The target was the UPF0102 protein Nmul_A0195 from Nitrosospira multiformis.

Target sequence: MTLRLKGNQAERYAEAFLAGHRLVLVQRNYRCRFGEIDLIMRDGETLVFVEVRMRTNRNFGDAGSSITLSKQRKVVRAARHYLLSLRTEPCCRFDAVLLSGNEGRDIEWIRNAFDVNYS

Starting antibody Fv, numbered sequentially along each chain: VH: QVQLQQSGPRLVRPSQTLSLTCAISGDSISSRGYMWSWIRQSPSRGLEWLGRTGYISGWGNKYAVSVESRITVNPDTSRNQFTLQLNSVTPEDTALYYCARARESELGEYYPDYWGQGTLVTVSS VL: QSALTQPASVSGSPGQSITISCTGTSSDVRFLNAVHWYQQHPDKAPKVLLYEDSKRPSGVSSRFSGSKSGNTASLTISGLQAEDQADYHCQSFLGLYTPVFGGGTKLTVL

Predicted complex (target, then binder):
């Protein structure tokens, strides 16, 4: 039961949460040779690339929810590849949705989660 | 070795259309991993990207917001060239115009790596 | 207004090292984008000098080096030579795809 919350279930919870905040689903689980994107949503005219993470322990580490620089680069690279298929480039951003606790009831939505460059 | 050769008129009257051509040798306009761009340079604005065309799963264009209502970039695969058309020009469009090849980086970005010789276009009555 | 800020001019004497900065003005996805550098001699087209923050194309001297930290990229020219006198432009992206250039820096070799 608890194990099912980590995969497809976590992404569905994140999608539902974001839809409750007026975001509209564009695509789930986009994959290309450079990486993958858990959710692609639209916030008005802005295209939102969403990384969904399930945490079992939320109280240790850095800012408590950091996505590694390597993962951020893969997501950004996959987003660039997705945008090549479009005729025009919309405004874009990268968000994270962090789920914790049993059944994912503790949701943290971080807008513009990929603003830090540590290279 | 890739070369970009520009041609087109150097004097254009206000309200007319500026038209430039960039001929490509040593590479194909359809080559994977490249985009074909127009960039202009003026003392007041420096280097300013105008737009590009490129082939992914079809020809696609992207234009700078500042000119998107007036600009068209067209590929011509049969002549291995691409064109710039900028409608309704004003003296503020006076600039040195470059075409450029933009190469795909390992980060999936496209940056200009080869530039044409430049064409100084004056918009004046 | 350019989204990338460069000093308008810098100067140095032969043999010295100089650094040209390029600073973004927004905290959006620009930090995830690379910075590319171009050298432009008078009456010539720009030529790529560095790409992907610090990589040198074949034929570019190792005197040219680049780095990026936070919202600022830097081009360093060591062992300054008379032929280094040129304009230097940084380039990155607004959003993921829209190229944006810095205002340019005129380097004078005294």
């Amino acid at each position: 039961m608890t194990l099912r919350l980590k995969g497809n279930q976590a992404e569905r919870y994140a999608e539902a949460f974001l839809a409750g905040h007026r975001l509209v689903l564009v695509q789930r689980n986009y994959r290309c040779r450079f990486g993958e994107i858990d959710l692609i949503m639209r916030d008005g005219e802005t295209l939102v690339f969403v990384e969904v993470r399930m945490r079992t322990n939320r109280n240790f580490g850095d800012a408590g929810s950091s996505i590694t620089l390597s993962k951020q680069r893969k997501v950004v690279r996959a987003a660039r590849h997705y945008l090549l298929s479009l005729r025009t480039e919309p405004c874009c951003r990268f968000d994270a949705v962090l789920l914790s606790g049993n059944e994912g009831r503790d949701i943290e939505w971080i807008r513009n989660a990929f603003d830090v460059n540590y290279s | 070795q890739v070369q970009l050769q520009q041609s087109g008129p150097r004097l254009v009257r206000p309200s007319q259309t500026l038209s430039l051509t960039c001929a490509i040798s040593g590479d194909s306009i359809s080559s994977r991993g490249y985009m074909w761009s127009w960039i202009r340079q003026s003392p007041s604005r420096g280097l300013e990207w105008l737009g590009r065309t490129g082939y992914i799963s079809g020809w696609g264009n992207k234009y700078a917001v500042s000119v998107e209502s007036r600009i068209t970039v067209n590929p011509d695969t049969s002549r291995n060239q691409f064109t710039l058309q900028l409608n309704s020009v004003t003296p503020e469009d006076t600039a040195l115009y470059y075409c450029a090849r933009a190469r795909e980086s390992e980060l999936g970005e496209y940056y200009p790596d080869y530039w044409g010789q430049g064409t100084l276009v004056t918009v004046s009555s | 207004q350019s989204a990338l800020t460069q000093p308008a001019s810098v100067s140095g004497s032969p043999g010295q090292s100089i650094t040209i900065s390029c600073t973004g003005t927004s905290s959006d996805v620009r930090f995830l984008n690379a910075v590319h550098w171009y050298q432009q001699h008078p009456d010539k087209a720009p030529k790529v000098l560095l790409y992907e923050d610090s990589k040198r194309p074949s034929g570019v001297s190792s005197r040219f080096s680049g780095s990026k930290s936070g919202n600022t990229a830097s081009l360093t020219i060591s062992g300054l030579q008379a032929e280094d006198q040129a304009d230097y432009h940084c380039q990155s992206f607004l959003g993921l795809y829209t190229p944006v250039f810095g205002g340019g820096t005129k380097l004078t070799v005294l």

All structures and effects on binding described here were computed by a model, not measured.

## Step 1: VH position 107

Swapping L to G at position 107 of VH left predicted affinity about the same. This CDR-H3 residue hydrogen-bonded to target R80 through its backbone, which glycine could also do without a side chain. That probably explained why the loss of leucine mattered so little. The starting design remained the template for the next swap.

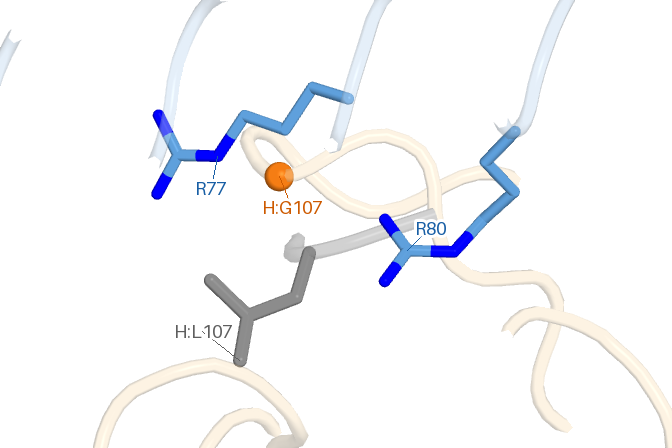
L to G at VH position 107, with the old side chain in gray, the new residue in orange and target R77 and R80 in blue. In every panel, a dashed line is a polar contact in that particular model; a bond that most other predictions lack is treated as absent in the text.

## Step 2: VL position 96

Computed binding hardly moved with L to F at position 96, in CDR-L3 of VL. Leucine rested against target R80, L83 and F94. The larger ring kept those neighbors and reached target V76 and C92, but the pose shifted and VH E106 lost its backbone hydrogen bond to target R77. Gains and losses may have canceled, and the template kept leucine.

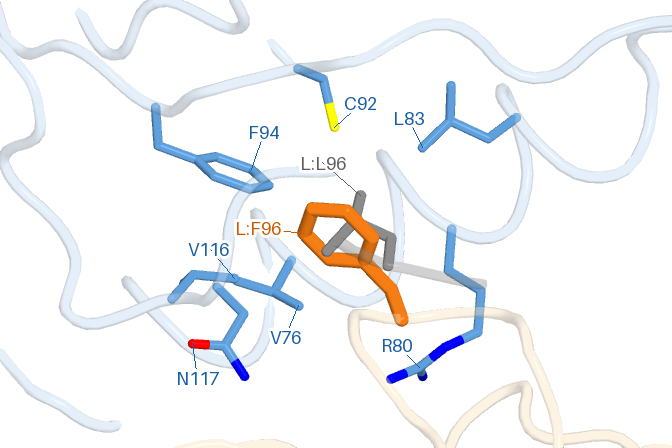
L to F at VL position 96, with target V76, R80, L83, C92 and F94.

## Step 3: VL position 97

Next door in VL, Y to R at position 97 was computed to be neutral. Tyrosine lay against target L83 and E89, with a hydrogen bond from its backbone to E89. Arginine traded that bond for a salt bridge to E89, bonded to the backbone of target L83 and touched L84. The new charge pair brought no net benefit, so the swap was dropped.

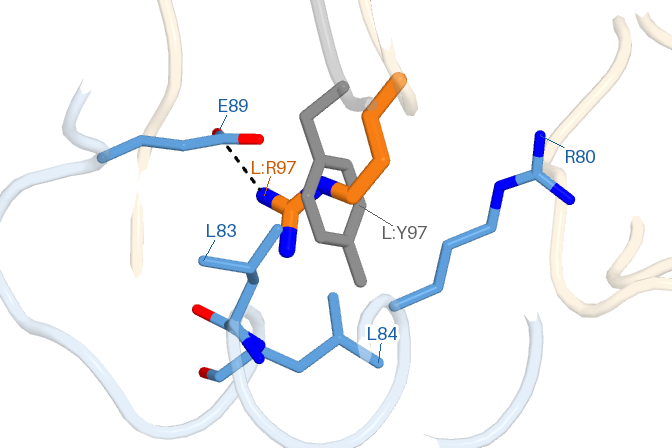
Y to R at VL position 97, with target R80, L83, L84 and E89.

## Step 4: VL position 31

Predicted affinity was higher after F to G at position 31, in CDR-L1 of VL. Phenylalanine had leaned on target D115, whereas glycine only grazed target R73 and Y118. Elsewhere, VL L96 lost its packing against target R80.

These contacts offered no direct explanation, although a bulky, greasy ring may have been a poor neighbor for a charged aspartate. This variant became the template.

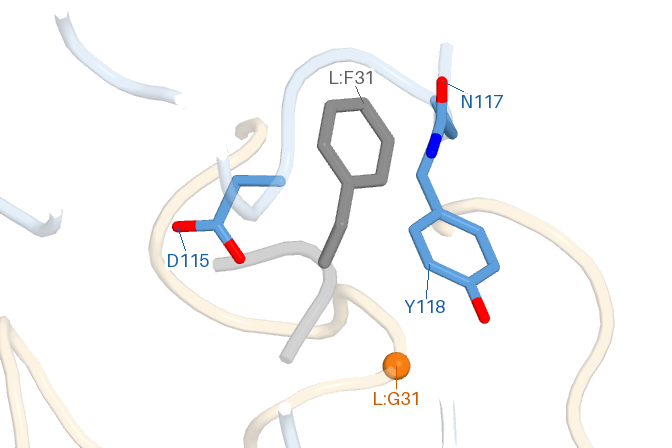
F to G at VL position 31, with target D115, N117 and Y118.

## Step 5: VL position 97

The swap of Y to N at position 97 of VL was predicted to strengthen binding. Tyrosine had sat against target L83 and E89. Asparagine lay against target R80 and L84 instead and hydrogen-bonded to the R80 backbone, while its own backbone still bonded to E89. Its neighbor VL L96 regained packing against target R80 but lost a backbone bond to it.

A short polar side chain may have fitted more easily beside the target helix than a long aromatic one. Asparagine joined G31 in the template's VL.

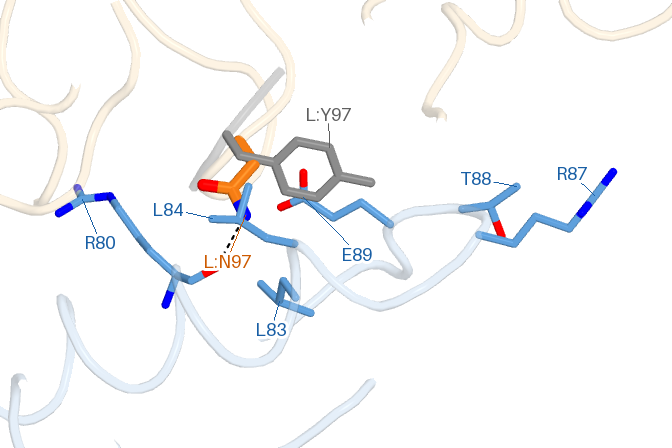
Y to N at VL position 97, with target R80, L83, L84 and E89.

## Step 6: VL position 97

With N to T at position 97 of VL, computed binding went up again. Threonine gave up asparagine's bond to the target R80 backbone, but nestled against target R80, L83, L84 and E89 and bonded to E89 through both backbone and side chain. VL L96 also recovered its backbone bond to target R80.

Threonine carries a methyl group beside a hydroxyl, which plausibly suited a patch where leucines meet a glutamate. It was carried into the template.

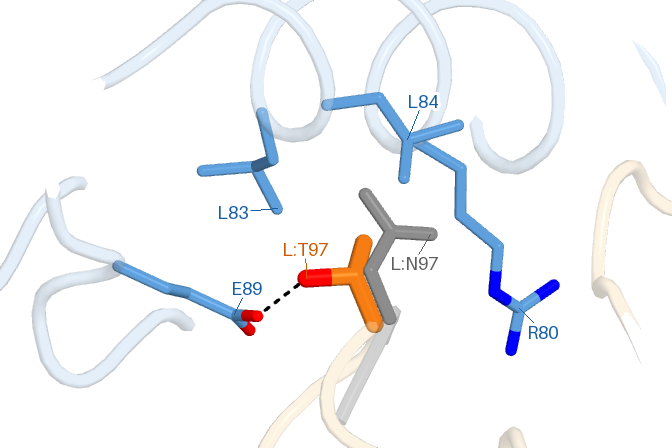
N to T at VL position 97, with target R80, L83, L84 and E89.

## Step 7: VH position 107

Changing L to W at position 107 of VH made the design neither more nor less likely to bind, by the model. In this template, leucine touched target R73 and Y118. Tryptophan spread across target L69, Q72, R73, V76 and V116 and kept the backbone bond to R80. The broader contact earned nothing, and leucine stayed.

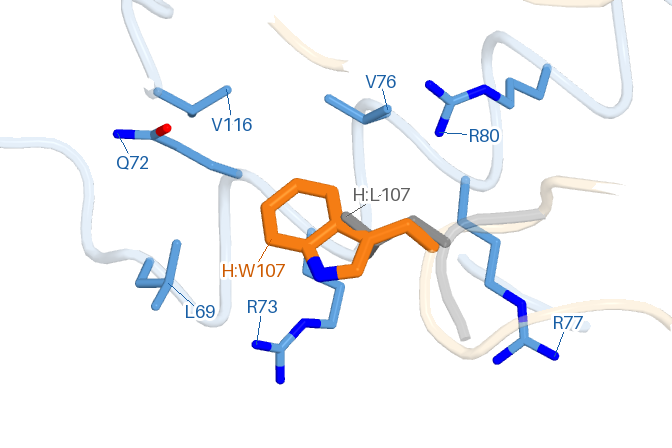
L to W at VH position 107, with target L69, Q72, R73, V76, R80 and V116.

## Step 8: VL position 93

In CDR-L3 of VL, F to L at position 93 had little effect on predicted affinity. Phenylalanine had made no consistent contact with the target, and leucine merely brushed target R80, while VL L96 lost its packing there. The position seemed peripheral, and the template was unchanged.

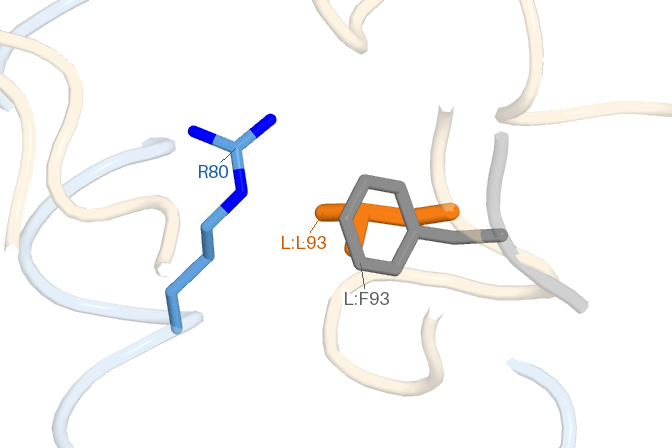
F to L at VL position 93, with target R80.

## Step 9: VH position 106

A charge reversal in CDR-H3, E to R at position 106 of VH, left computed binding about level. Glutamate had only skimmed target R73, R77 and Y118. Arginine bonded through its backbone to target R77 and reached the backbone of Y118, but brought its positive charge close to target R73. Repulsion may have offset the new hydrogen bonds, and the swap was not kept.

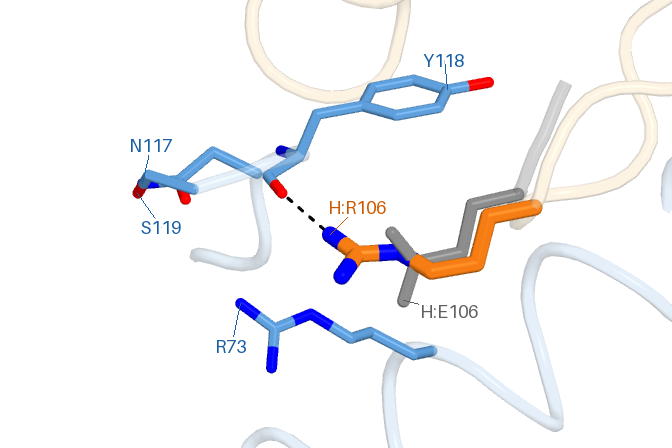
E to R at VH position 106, with target R73, N117, Y118 and S119.

## Step 10: VH position 107

The model rated L to D at position 107 of VH as neutral for binding. Aspartate replaced leucine's packing against target R73 and Y118 with salt bridges to R73 and R77. Meanwhile VH E104 lost its own bridge to R77, so one acid may partly have stood in for another.

Leucine stayed in the template. Every residue tried here kept the backbone bond to target R80, suggesting that the main chain mattered more than the side chain.

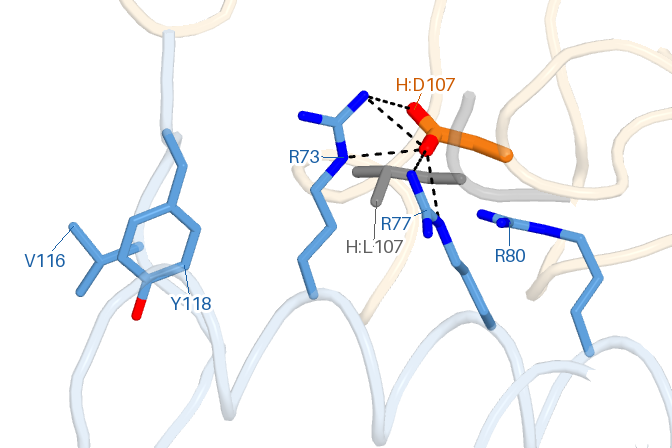
L to D at VH position 107, with target R73, R77, R80 and Y118.

## Step 11: VL position 31

Predicted affinity held steady after G to N at position 31 of VL. Glycine had faint contact with target D115 and N117, and asparagine added equally faint contact with V116 and Y118. The earlier gain here therefore probably came from removing phenylalanine, more than from anything unique to glycine. The template retained G31.

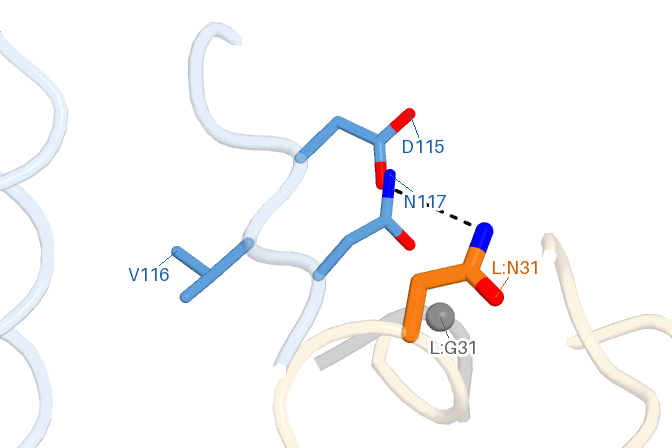
G to N at VL position 31, with target D115, V116 and N117.

## Step 12: VL position 97

Swapping T to K at position 97 of VL was computed to be strongly unfavorable. Lysine still touched target L83 and E89 and bonded to the L83 backbone, but lost threonine's hydrogen bonds to E89 and its packing against R80 and L84. In VH, R52 and K62 lost their bonds to the backbones of target L84 and L83, respectively, and I56 came away from target H81.

The long, charged side chain apparently unsettled both antibody chains along this helix. Threonine stayed.

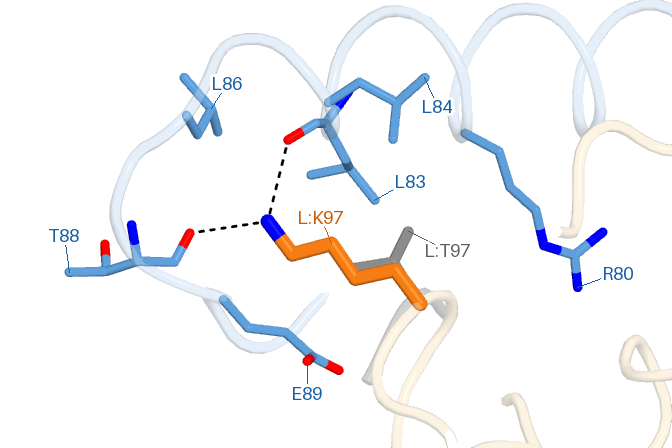
T to K at VL position 97, with target R80, L83, L84 and E89.

## Step 13: VH position 109

Computed binding went down with E to Q at position 109, in CDR-H3 of VH. Glutamate had formed a salt bridge with target R80 and rested against both R80 and Y118. Glutamine, similar in shape but uncharged, kept only the R80 packing. VH E104 also lost its bridge to target R77, and new VH contacts with target R87 and T88 did not compensate. The negative charge seemed to matter, and the template kept it.

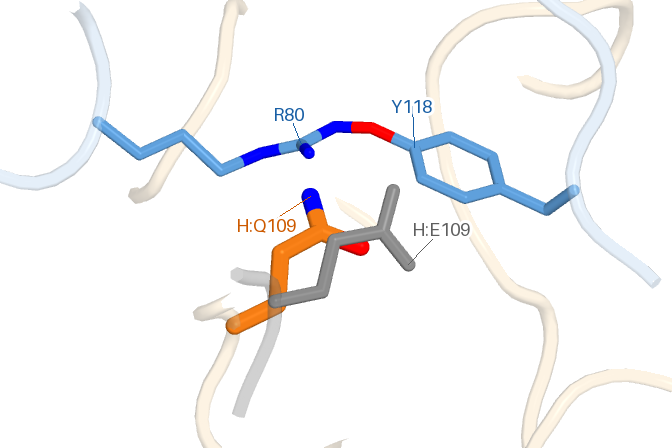
E to Q at VH position 109, with target R80 and Y118.

## Step 14: VH position 105

After S to F at position 105 of VH, the design was far less likely to bind, by the model. This CDR-H3 serine had hydrogen-bonded to target Y118, while phenylalanine found no stable partner. VH E104 lost its bridge to target R77 and VH L107 left target R73, although VH gained contacts with target R87 and T88. The missing hydroxyl, the added bulk or both may have displaced the loop. The swap was discarded.

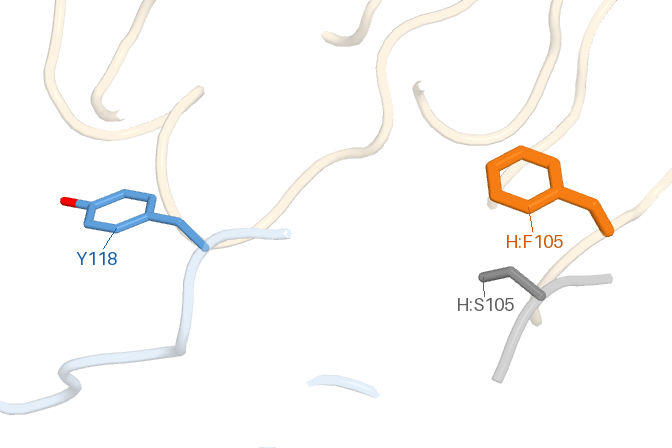
S to F at VH position 105, with target Y118.

## The final design

The best design was the template from step 6, whose predicted affinity was far higher than the start's. It differed by two VL swaps, F to G at position 31 and Y to T at position 97. Confidence in its modeled interface was moderate.

Final sequences: VH: QVQLQQSGPRLVRPSQTLSLTCAISGDSISSRGYMWSWIRQSPSRGLEWLGRTGYISGWGNKYAVSVESRITVNPDTSRNQFTLQLNSVTPEDTALYYCARARESELGEYYPDYWGQGTLVTVSS VL: QSALTQPASVSGSPGQSITISCTGTSSDVRGLNAVHWYQQHPDKAPKVLLYEDSKRPSGVSSRFSGSKSGNTASLTISGLQAEDQADYHCQSFLGLTTPVFGGGTKLTVL

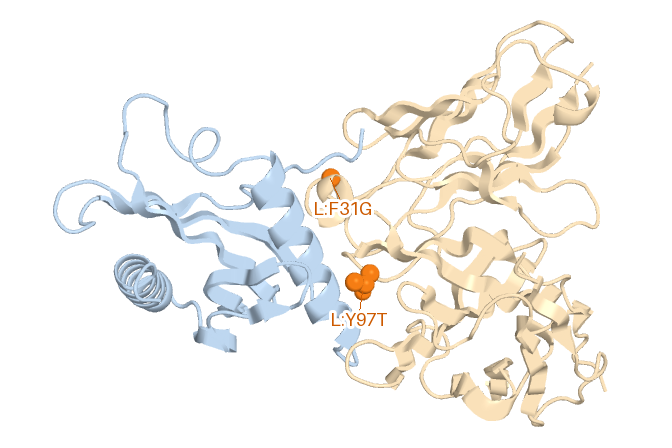
The final complex, with the target in pale blue, the binder in pale orange and the side chains that differ from the start as orange spheres.

## What this target wants

The predictions favored a binder centered on target R80, L83 and L84 and the nearby loop residue E89. In VL, that meant a hydrophobic residue at position 96, where leucine and phenylalanine both served, and a short polar one at 97, with threonine the best of those tried. VL position 31 did better with glycine or asparagine than with an aromatic ring.

In VH, the predictions favored an acid at position 109 to pair with target R80, and a small hydrogen-bonding residue at 105 facing target Y118. VH positions 106 and 107 were tolerant, and extra contacts there brought no computed gain. The changes to avoid were lysine at VL 97, phenylalanine at VH 105 and loss of the charge at VH 109, each of which also disturbed modeled contacts beyond the swapped residue.